# Mutational analysis of a nanobody against a Mangrovimonas sorting domain protein

The target was a secretion system C-terminal sorting domain-containing protein from an unclassified Mangrovimonas, possibly a single domain of it.

Target sequence: MENNQIDLAKITYSKFSKELKVKASQGTNLKNVSVYNVLGQRILNKTRLNSNETSLIFSRVENQSYVVVIESSEGVFSKIIALNNL

Starting nanobody sequence, numbered sequentially rather than by an antibody scheme: QVQLQESGGGLVQAGGSLRLSCAASGRTSNVVLMAWFRQTPGKEREFVAAITTRLGDTLYADSVKGRLTISRGNAKNTVSLQMNVLKPDDTAVYYCAARKLRSSNLYVYWGQGTQVTVSS

This is the structural model for those sequences.
């Protein structure tokens, strides 16, 4: 971690509810959340957000990593998450 | 807009090493991910590795895991790909790619490519 910016959002996945939850710090508004596979194809997109948290239904998770791109009131950043369907 | 320039390619014997570099210039504040792809003639581009620019999270294709390492470079807006224990199958043109904000495609900006040739 070479830059001075702190990770502003937590991402968790529930296999039970099939929900990808994104939660930023209080005072930070999420604006857009997109999920991509490694080839760059968009799997999920949720726009026009105005809350510090959101969830996306992600029913067809494969055993692979995904890139999550988050636009927020504090800027734009990406996280890489590893998910599996077991 | 963002321009990407690769460097560091060349000829190396199997088992050898190379270090590739990619420098981004232009409106780089919206670049949130940089990646390496490679392509051999007659095949589609193959994902190699990616790194998030702010947090430094990394991701590797299974075929290169443990041999190739992506990192942020010393210069601002630069990433590098350290390539160790190279195999003839790693022979390809290596492309740097970057993410544009609010795109349906994760990789919008592409460099011109740098050739890596691994001889047996």
């Amino acid at each position: 971690m070479e830059n001075n910016q702190i990770d502003l959002a937590k991402i968790t996945y529930s296999k039970f509810s099939k929900e990808l939850k994104v939660k930023a710090s209080q005072g930070t508004n999420l604006k857009n959340v997109s999920v991509y596979n490694v080839l760059g194809q968009r799997i999920l997109n949720k726009t026009r957000l105005n809350s510090n948290e959101t969830s996306l239904i992600f029913s067809r998770v494969e055993n692979q990593s995904y890139v999550v791109v988050i636009e927020s009131s504090e800027g734009v950043f990406s996280k890489i998450i590893a998910l599996n369907n077991l | 807009q963002v321009q990407l320039q690769e460097s560091g390619g060349g000829l190396v014997q199997a088992g050898g090493s190379l270090r590739l570099s990619c420098a981004a210039s232009g409106r780089t504040s919206n670049v949130v991910l940089m990646a390496w792809f490679r392509q051999t003639p007659g095949k589609e581009r193959e994902f190699v590795a990616a790194i998030t620019t702010r947090l430094g999270d990394t991701l590797y294709a299974d075929s290169v895991k443990g041999r190739l390492t992506i990192s942020r470079g010393n210069a601002k807006n630069t990433v590098s790909l350290q390539m160790n224990v190279l195999k003839p199958d790693d022979t390809a043109v290596y492309y740097c790619a970057a993410r544009k904000l609010r795109s349906s495609n994760l990789y919008v900006y592409w460099g011109q490519g740098t050739q890596v040739t691994v001889s047996s």

All structures and effects on binding described here were predicted by computation, and none was measured experimentally.

1. The first mutant of the binder, S29→D with N105→Q, was predicted to bind about as tightly as the starting design, which remained the reference. Position 29 in CDR1 made no lasting contact as either serine or aspartate, and both amides at position 105 in CDR3 only grazed target Y36 and G40. Binder F47 and Y107 lost their contacts with target V38 at no apparent net cost.

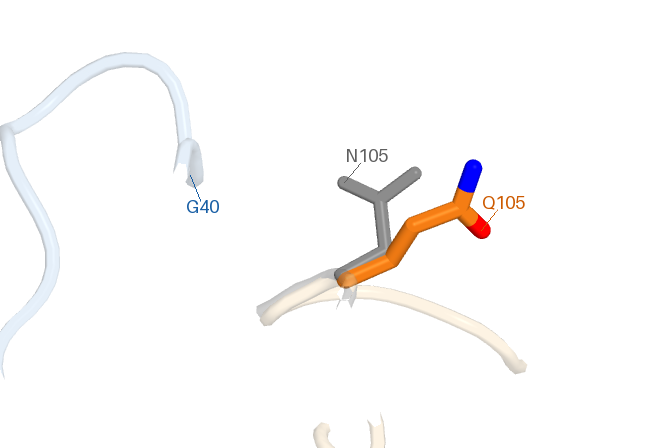
Binder N105→Q beside target G40, with the old side chain in gray, the new one in orange and the target in blue. Here and below, any dashes link polar atoms that lie close in one sampled model; the discussion ignores those that don't recur across predictions.

2. Combining R102→G and S104→D in CDR3 left predicted affinity essentially unchanged. Glycine gave up the salt bridge to target E71, while aspartate, replacing a serine that had only brushed the surface, packed against target R42 and paired with its charge. One salt bridge may have compensated for the other, or neither may have mattered much. The mutations were not retained.

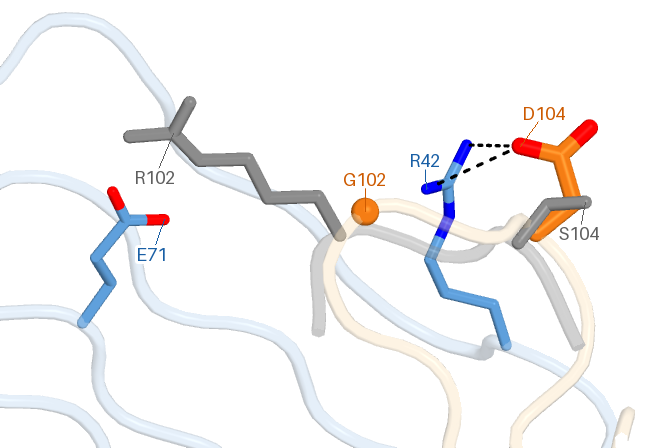
Binder S104→D and R102→G with target R42 and E71.

3. The pair L55→F and R102→H was predicted neither to improve nor to impair binding, and the reference stood. In CDR2, leucine had rested on target K79, whereas phenylalanine lay against target Q5, L8 and F77, and the neighbouring binder R54 lost its hydrogen bond to the backbone of target V76. Histidine exchanged the salt bridge with target E71 for a hydrogen bond and packing, so that contact survived in another form.

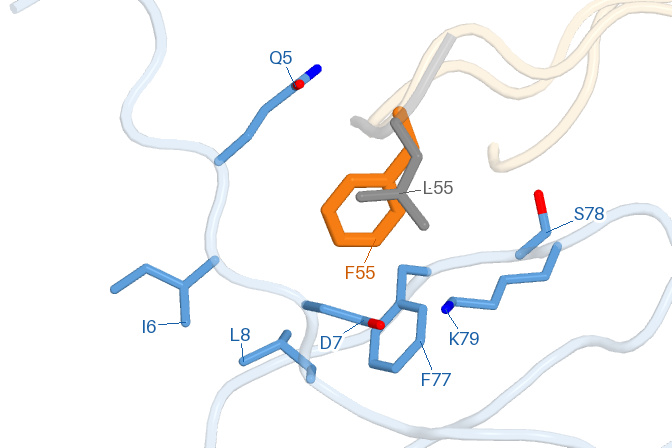
Binder L55→F among target Q5, I6, D7, L8, F77, S78 and K79.

4. With K100→R and S104→R, the modelled interface was about as good as before, and neither mutation was kept. Position 100 in CDR3 did not engage the target with either basic residue. Arginine at 104 brought a positive charge near target R42, an arrangement that might have been repulsive but carried no evident penalty here.

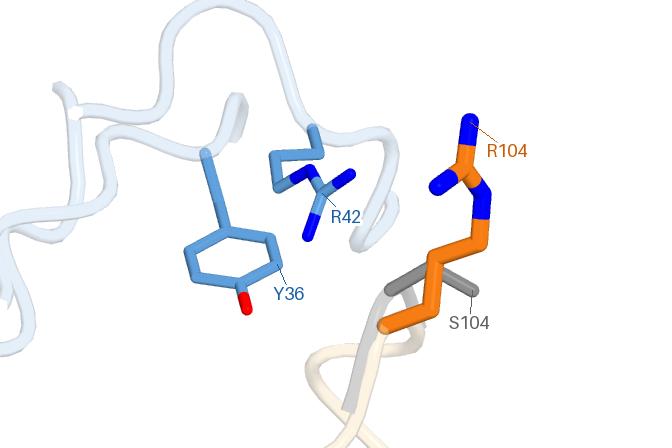
Binder S104→R near target Y36 and R42.

5. Shortening two side chains, V32→A and N105→G, made little difference to predicted affinity and did not displace the reference. The CDR1 valine had packed against the target strand formed by V76, F77 and S78, which alanine scarcely reached, and binder T52, R54 and R99 also shed contacts. Position 105 stayed peripheral. The contacts did not explain why these losses were tolerated.

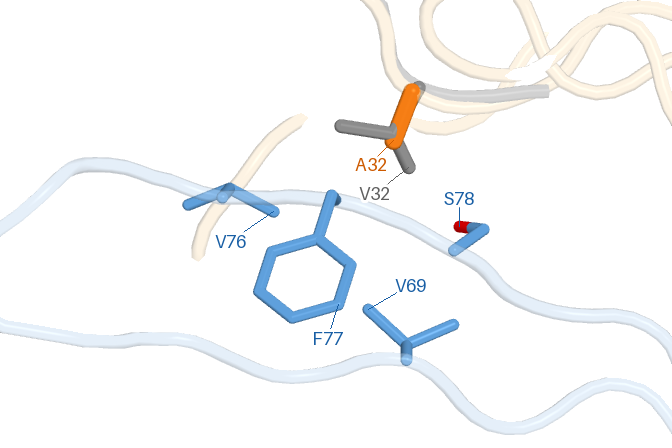
Binder V32→A with target V69, V76, F77 and S78.

6. The mutant carrying L55→D and R99→V was predicted to bind far more tightly and became the reference. Aspartate turned the packing against target K79 into a salt bridge, complementing the lysine's charge. In CDR3, R99 had hydrogen-bonded to target Y36 and lain against Y36 and V69, whereas valine made no persistent contact. Withdrawing a bulky, charged group from this largely nonpolar surface may have let the binder settle better. Consistent with that, binder V32 gained a backbone hydrogen bond to target S78 and binder R54 reached target I6 and L8, although hydrogen bonds to the target backbone at V76 and I80 disappeared. The contributions of the two mutations could not be separated.

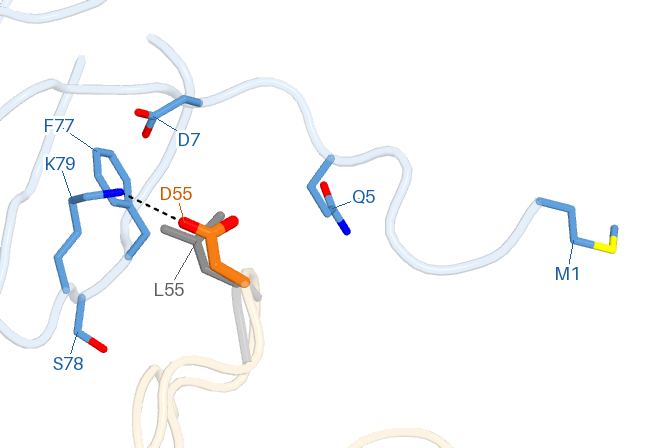
Binder L55→D with target M1, Q5, D7, F77, S78 and K79.

7. When V99→N and S104→R were added, predicted affinity increased, and the reference now carried D55, N99 and R104. Asparagine, like valine, had no stable partner on the target. Arginine preserved the main-chain hydrogen bond that serine had made with target R42 in this background and added packing against it, despite the like charges. Binder V32 gained contact with target V69, while binder D57 ceased to pack against target I80. Because S104→R had also appeared in the neutral mutant 4, the gain may have depended on position 99 or on the altered background.

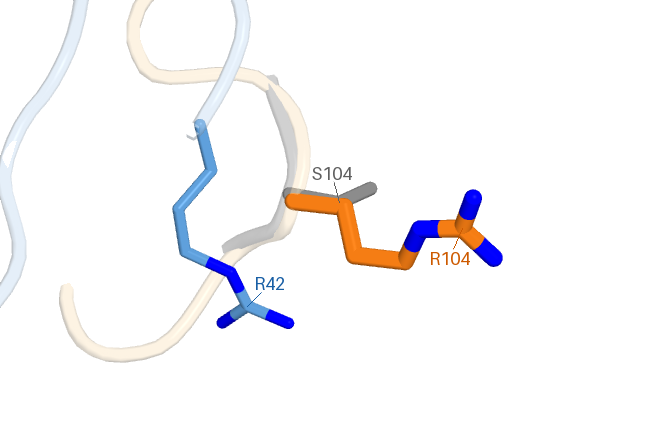
Binder S104→R beside target R42.

8. Together, V32→P and D57→G were predicted to impair binding and were discarded. Proline kept the contacts with target V76, F77 and S78 but not with V69, while position 57 remained at the fringe of target I80. Binder R54 lost its hydrogen bond to target I6, and binder Y107 its packing against target L39. Since proline restricts a backbone and glycine loosens it, altered loop geometry was a plausible cause.

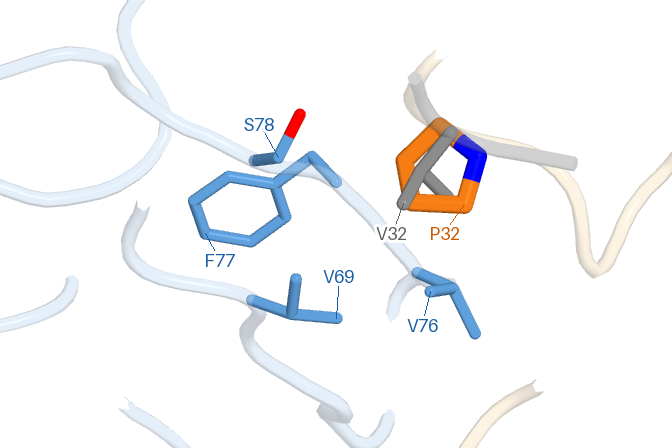
Binder V32→P with target V69, V76, F77 and S78.

9. On introducing R54→V and Y107→H, the modelled interface deteriorated sharply, so the reference was kept. The long arginine had lain across target Q5, L8 and F77 and hydrogen-bonded to the I6 backbone, but valine reached only F77. The CDR3 tyrosine had bonded to the backbone of target V38 and covered L39 and G40, and histidine maintained none of this. Binder R102 also lost its salt bridge to target E71. Shorter side chains thus seemed to release two separate target loops, although either mutation could have dominated.

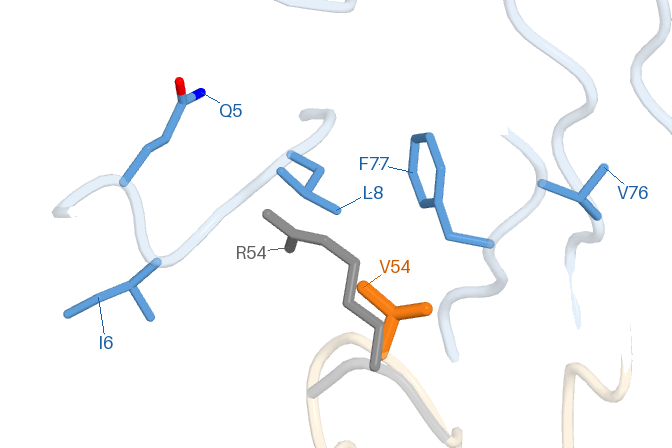
Binder R54→V with target Q5, I6, L8, V76 and F77.

10. The CDR3 mutations R104→K and L106→W were predicted to destabilize the complex greatly and were not carried forward. Lysine retained the main-chain hydrogen bond to target R42 but no longer packed against it. Tryptophan kept leucine's contacts with target Y36, G40 and V67 and extended to V69, while binder V32 lost V69 and binder T52 lost target K79. The large indole may have crowded the centre of the interface, gaining contact at the expense of other binder residues.

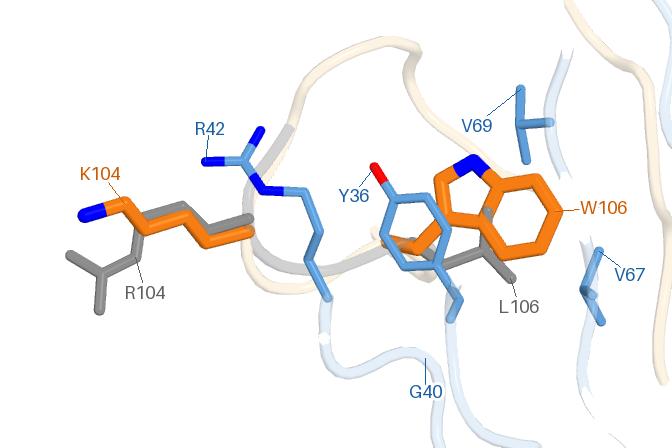
Binder L106→W and R104→K with target Y36, G40, R42, V67 and V69.

11. For V32→R with L106→N, predicted affinity decreased steeply, and the mutant was rejected. No reliable binding arrangement emerged, so new contacts could not be assigned. In the reference, both positions had covered largely nonpolar surface, including target V69 and V76 for the valine and Y36 and V67 for the leucine. A long charged side chain and a short polar one, introduced together, probably suited that surface poorly.

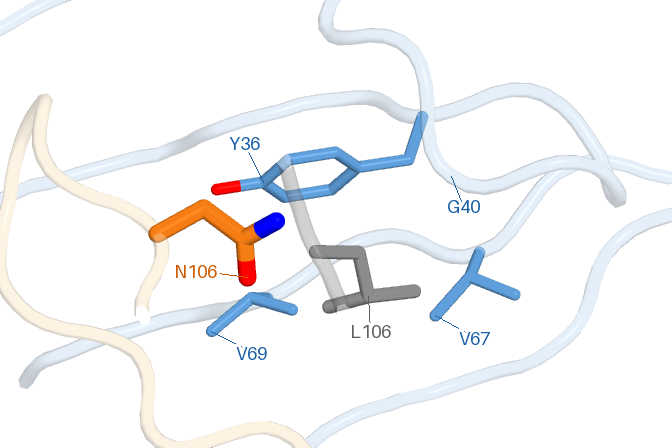
Binder L106→N, superimposed on the reference pose, with target Y36, G40, V67 and V69.

12. A mutant bearing L106→I and Y107→R was predicted to bind much more weakly and was set aside. Isoleucine still met target Y36 and G40 but lost V67 and the main-chain hydrogen bond to G40. Arginine did not replace tyrosine's hold on target V38, L39 and G40. The binder shifted, and its V32 came away from target V69, V76 and F77, suggesting that this end of CDR3 helped to position the other loops.

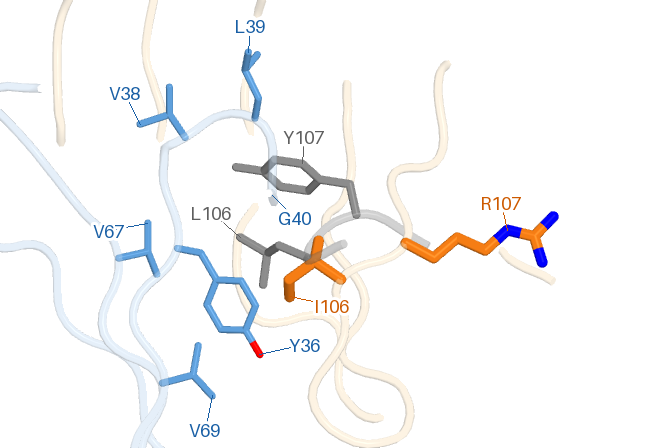
Binder L106→I and Y107→R with target Y36, V38, L39, G40, V67 and V69.

13. The mutations L33→I and D55→N had no appreciable effect on predicted binding, leaving the reference in place. Isoleucine in CDR1 packed against target V67 as leucine had. Asparagine removed the salt bridge to target K79, but also the proximity of like charges at target D7, and binder D57 regained its contacts with target I80. These changes may have balanced, and the salt bridge appeared dispensable in this setting.

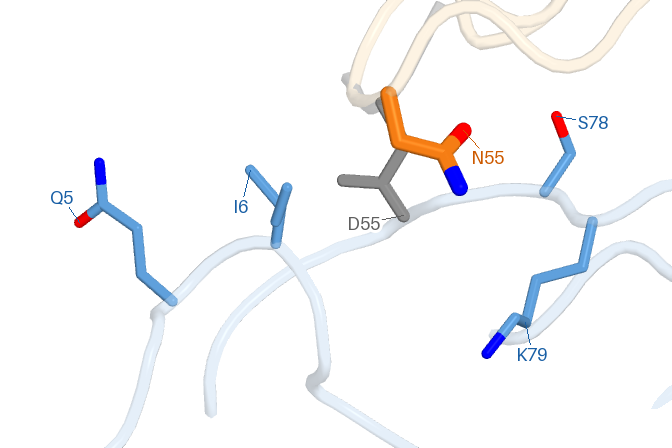
Binder D55→N with target Q5, I6, S78 and K79.

14. Pairing D55→K with Y107→V was predicted to impair binding severely, and neither was adopted. The mutant could not be placed on the target with confidence. Judging from the reference, lysine would have put a positive charge near target K79, and valine lacked the ring and hydroxyl available for engaging target V38, L39 and G40. The result agreed with the earlier replacements of Y107 but did not isolate its role.

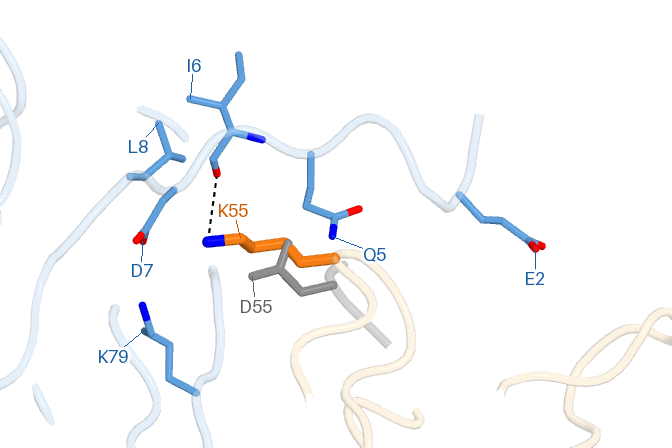
Binder D55→K with target E2, Q5, I6, D7, L8 and K79.

15. With V32→T and L106→Q, predicted affinity stayed level with that of the reference, which was retained. Threonine, similar in shape to valine, still lay against target V76, F77 and S78 and hydrogen-bonded to S78. Glutamine preserved the packing against target Y36 and G40 and the main-chain bond to G40. The two positions lost target V69 and V67 respectively, perhaps offset by new contacts from binder D57 to target I80 and from binder R102 to target R42. Polarity alone was therefore unlikely to explain mutant 11, where size, shape or charge probably mattered.

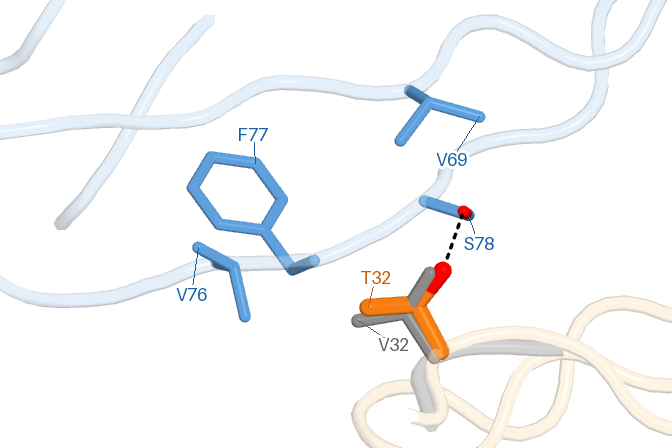
Binder V32→T with target V69, V76, F77 and S78.

16. The adjacent mutations R104→S and N105→E were predicted neither to stabilize nor to destabilize the complex and were not kept. Serine maintained the main-chain hydrogen bond to target R42, giving up both arginine's packing and its like-charge contact. Glutamate only skimmed target Y36, G40 and Q41. This suggested that the backbone at 104 mattered more than the side chain, and cautioned against crediting arginine alone for mutant 7.

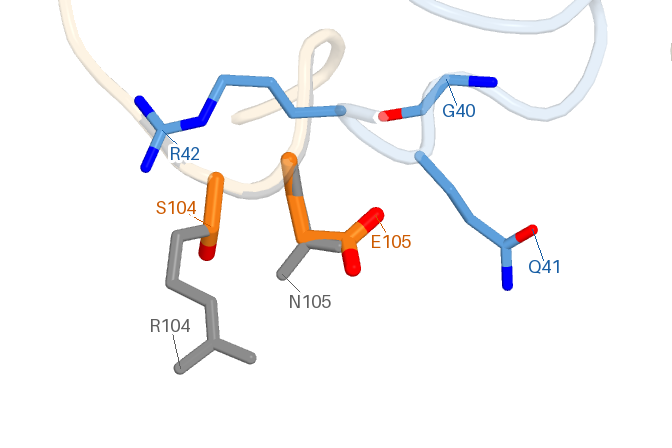
Binder R104→S and N105→E with target G40, Q41 and R42.

17. After L33→W and Y107→T, the modelled interface deteriorated, and the reference was unchanged. Leucine had packed against target V67 alone, whereas tryptophan spread over Y36, G40, V67 and V69. Threonine retained none of tyrosine's contacts. The binder moved, separating its V32 from target V76, F77 and S78, so the indole's broader reach apparently failed to make up for the losses and may have contributed to the shift.

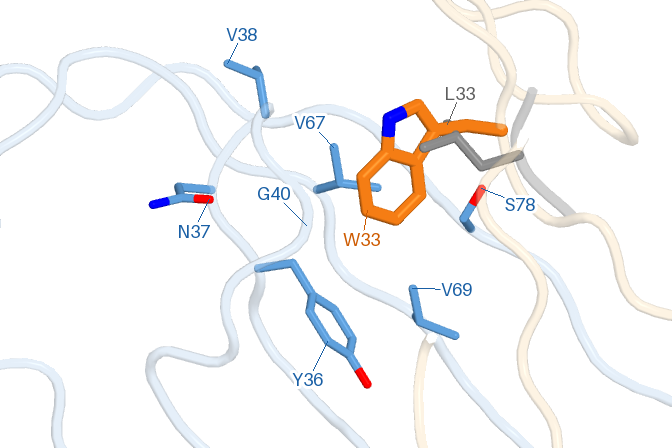
Binder L33→W with target Y36, N37, V38, G40, V67, V69 and S78.

18. The mutant with D57→L and R102→H was predicted to bind much like the reference and did not replace it. Leucine packed against target K79 and I80, where aspartate had made only glancing contact with I80. Histidine substituted a hydrogen bond for the salt bridge to target E71. As in mutants 2 and 3, losing R102 was tolerated alongside a second mutation.

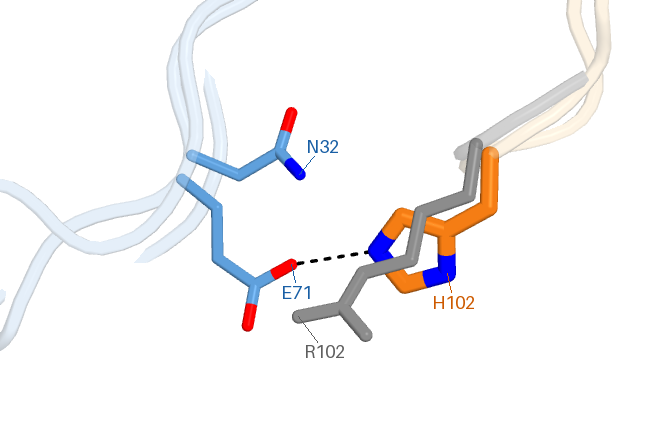
Binder R102→H with target N32 and E71.

19. Introducing L33→R and R104→F produced a large decrease in predicted affinity, and both were discarded. Phenylalanine preserved the packing and main-chain bond with target R42. Arginine at 33 lay against the nonpolar target V67 and I80, while binder V32 lost target V69 and its hydrogen bond to S78, and binder T52 lost target K79. Placing a large, charged residue on this hydrophobic patch seemed the likelier cause, although it was not tested alone.

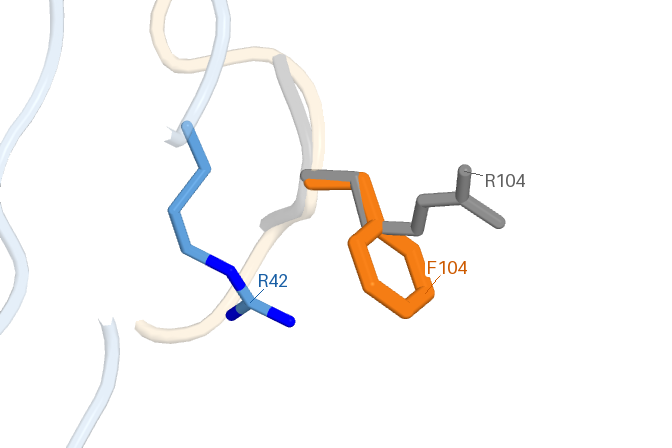
Binder R104→F beside target R42.

The best design overall was mutant 7, which differed from the start by L55→D, R99→N and S104→R. It was predicted to bind far more tightly than the starting nanobody, through a confidently modelled interface.

Its sequence was: QVQLQESGGGLVQAGGSLRLSCAASGRTSNVVLMAWFRQTPGKEREFVAAITTRDGDTLYADSVKGRLTISRGNAKNTVSLQMNVLKPDDTAVYYCAANKLRSRNLYVYWGQGTQVTVSS

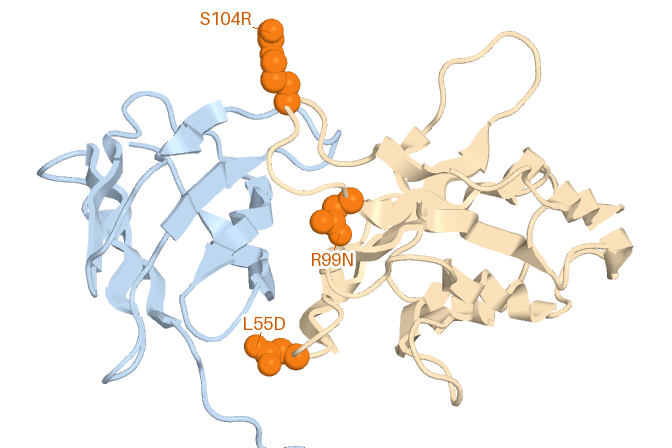
The whole final complex, with the target in pale blue, the binder in pale orange and side chains that differ from the start as orange spheres.

Taken together, the predictions favored a binder that covered the target's strand residues Y36, V67, V69 and V76 to S78 with uncharged side chains of moderate size. Valine or threonine served at binder position 32, where alanine was also tolerated, leucine or isoleucine at 33, and leucine or glutamine at 106. Around this centre, binder Y107 held the target loop from V38 to G40, binder R54 reached target Q5, I6, L8 and F77, and binder T52 and L59, never varied, lay against target I80. Every mutant lacking Y107 had lower predicted affinity.

The predictions also favored aspartate or asparagine at binder position 55, near target K79, together with asparagine or valine in place of arginine at 99. Binder positions 102, 104 and 105 were more permissive, with the hydrogen bond from 104 to target R42 supplied by the backbone. The changes to avoid were arginine or proline at 32, arginine or tryptophan at 33, tryptophan, asparagine or isoleucine at 106, lysine at 55, valine at 54 and loss of the tyrosine at 107. Because all mutations were made in pairs, each of these single-position preferences remained an inference.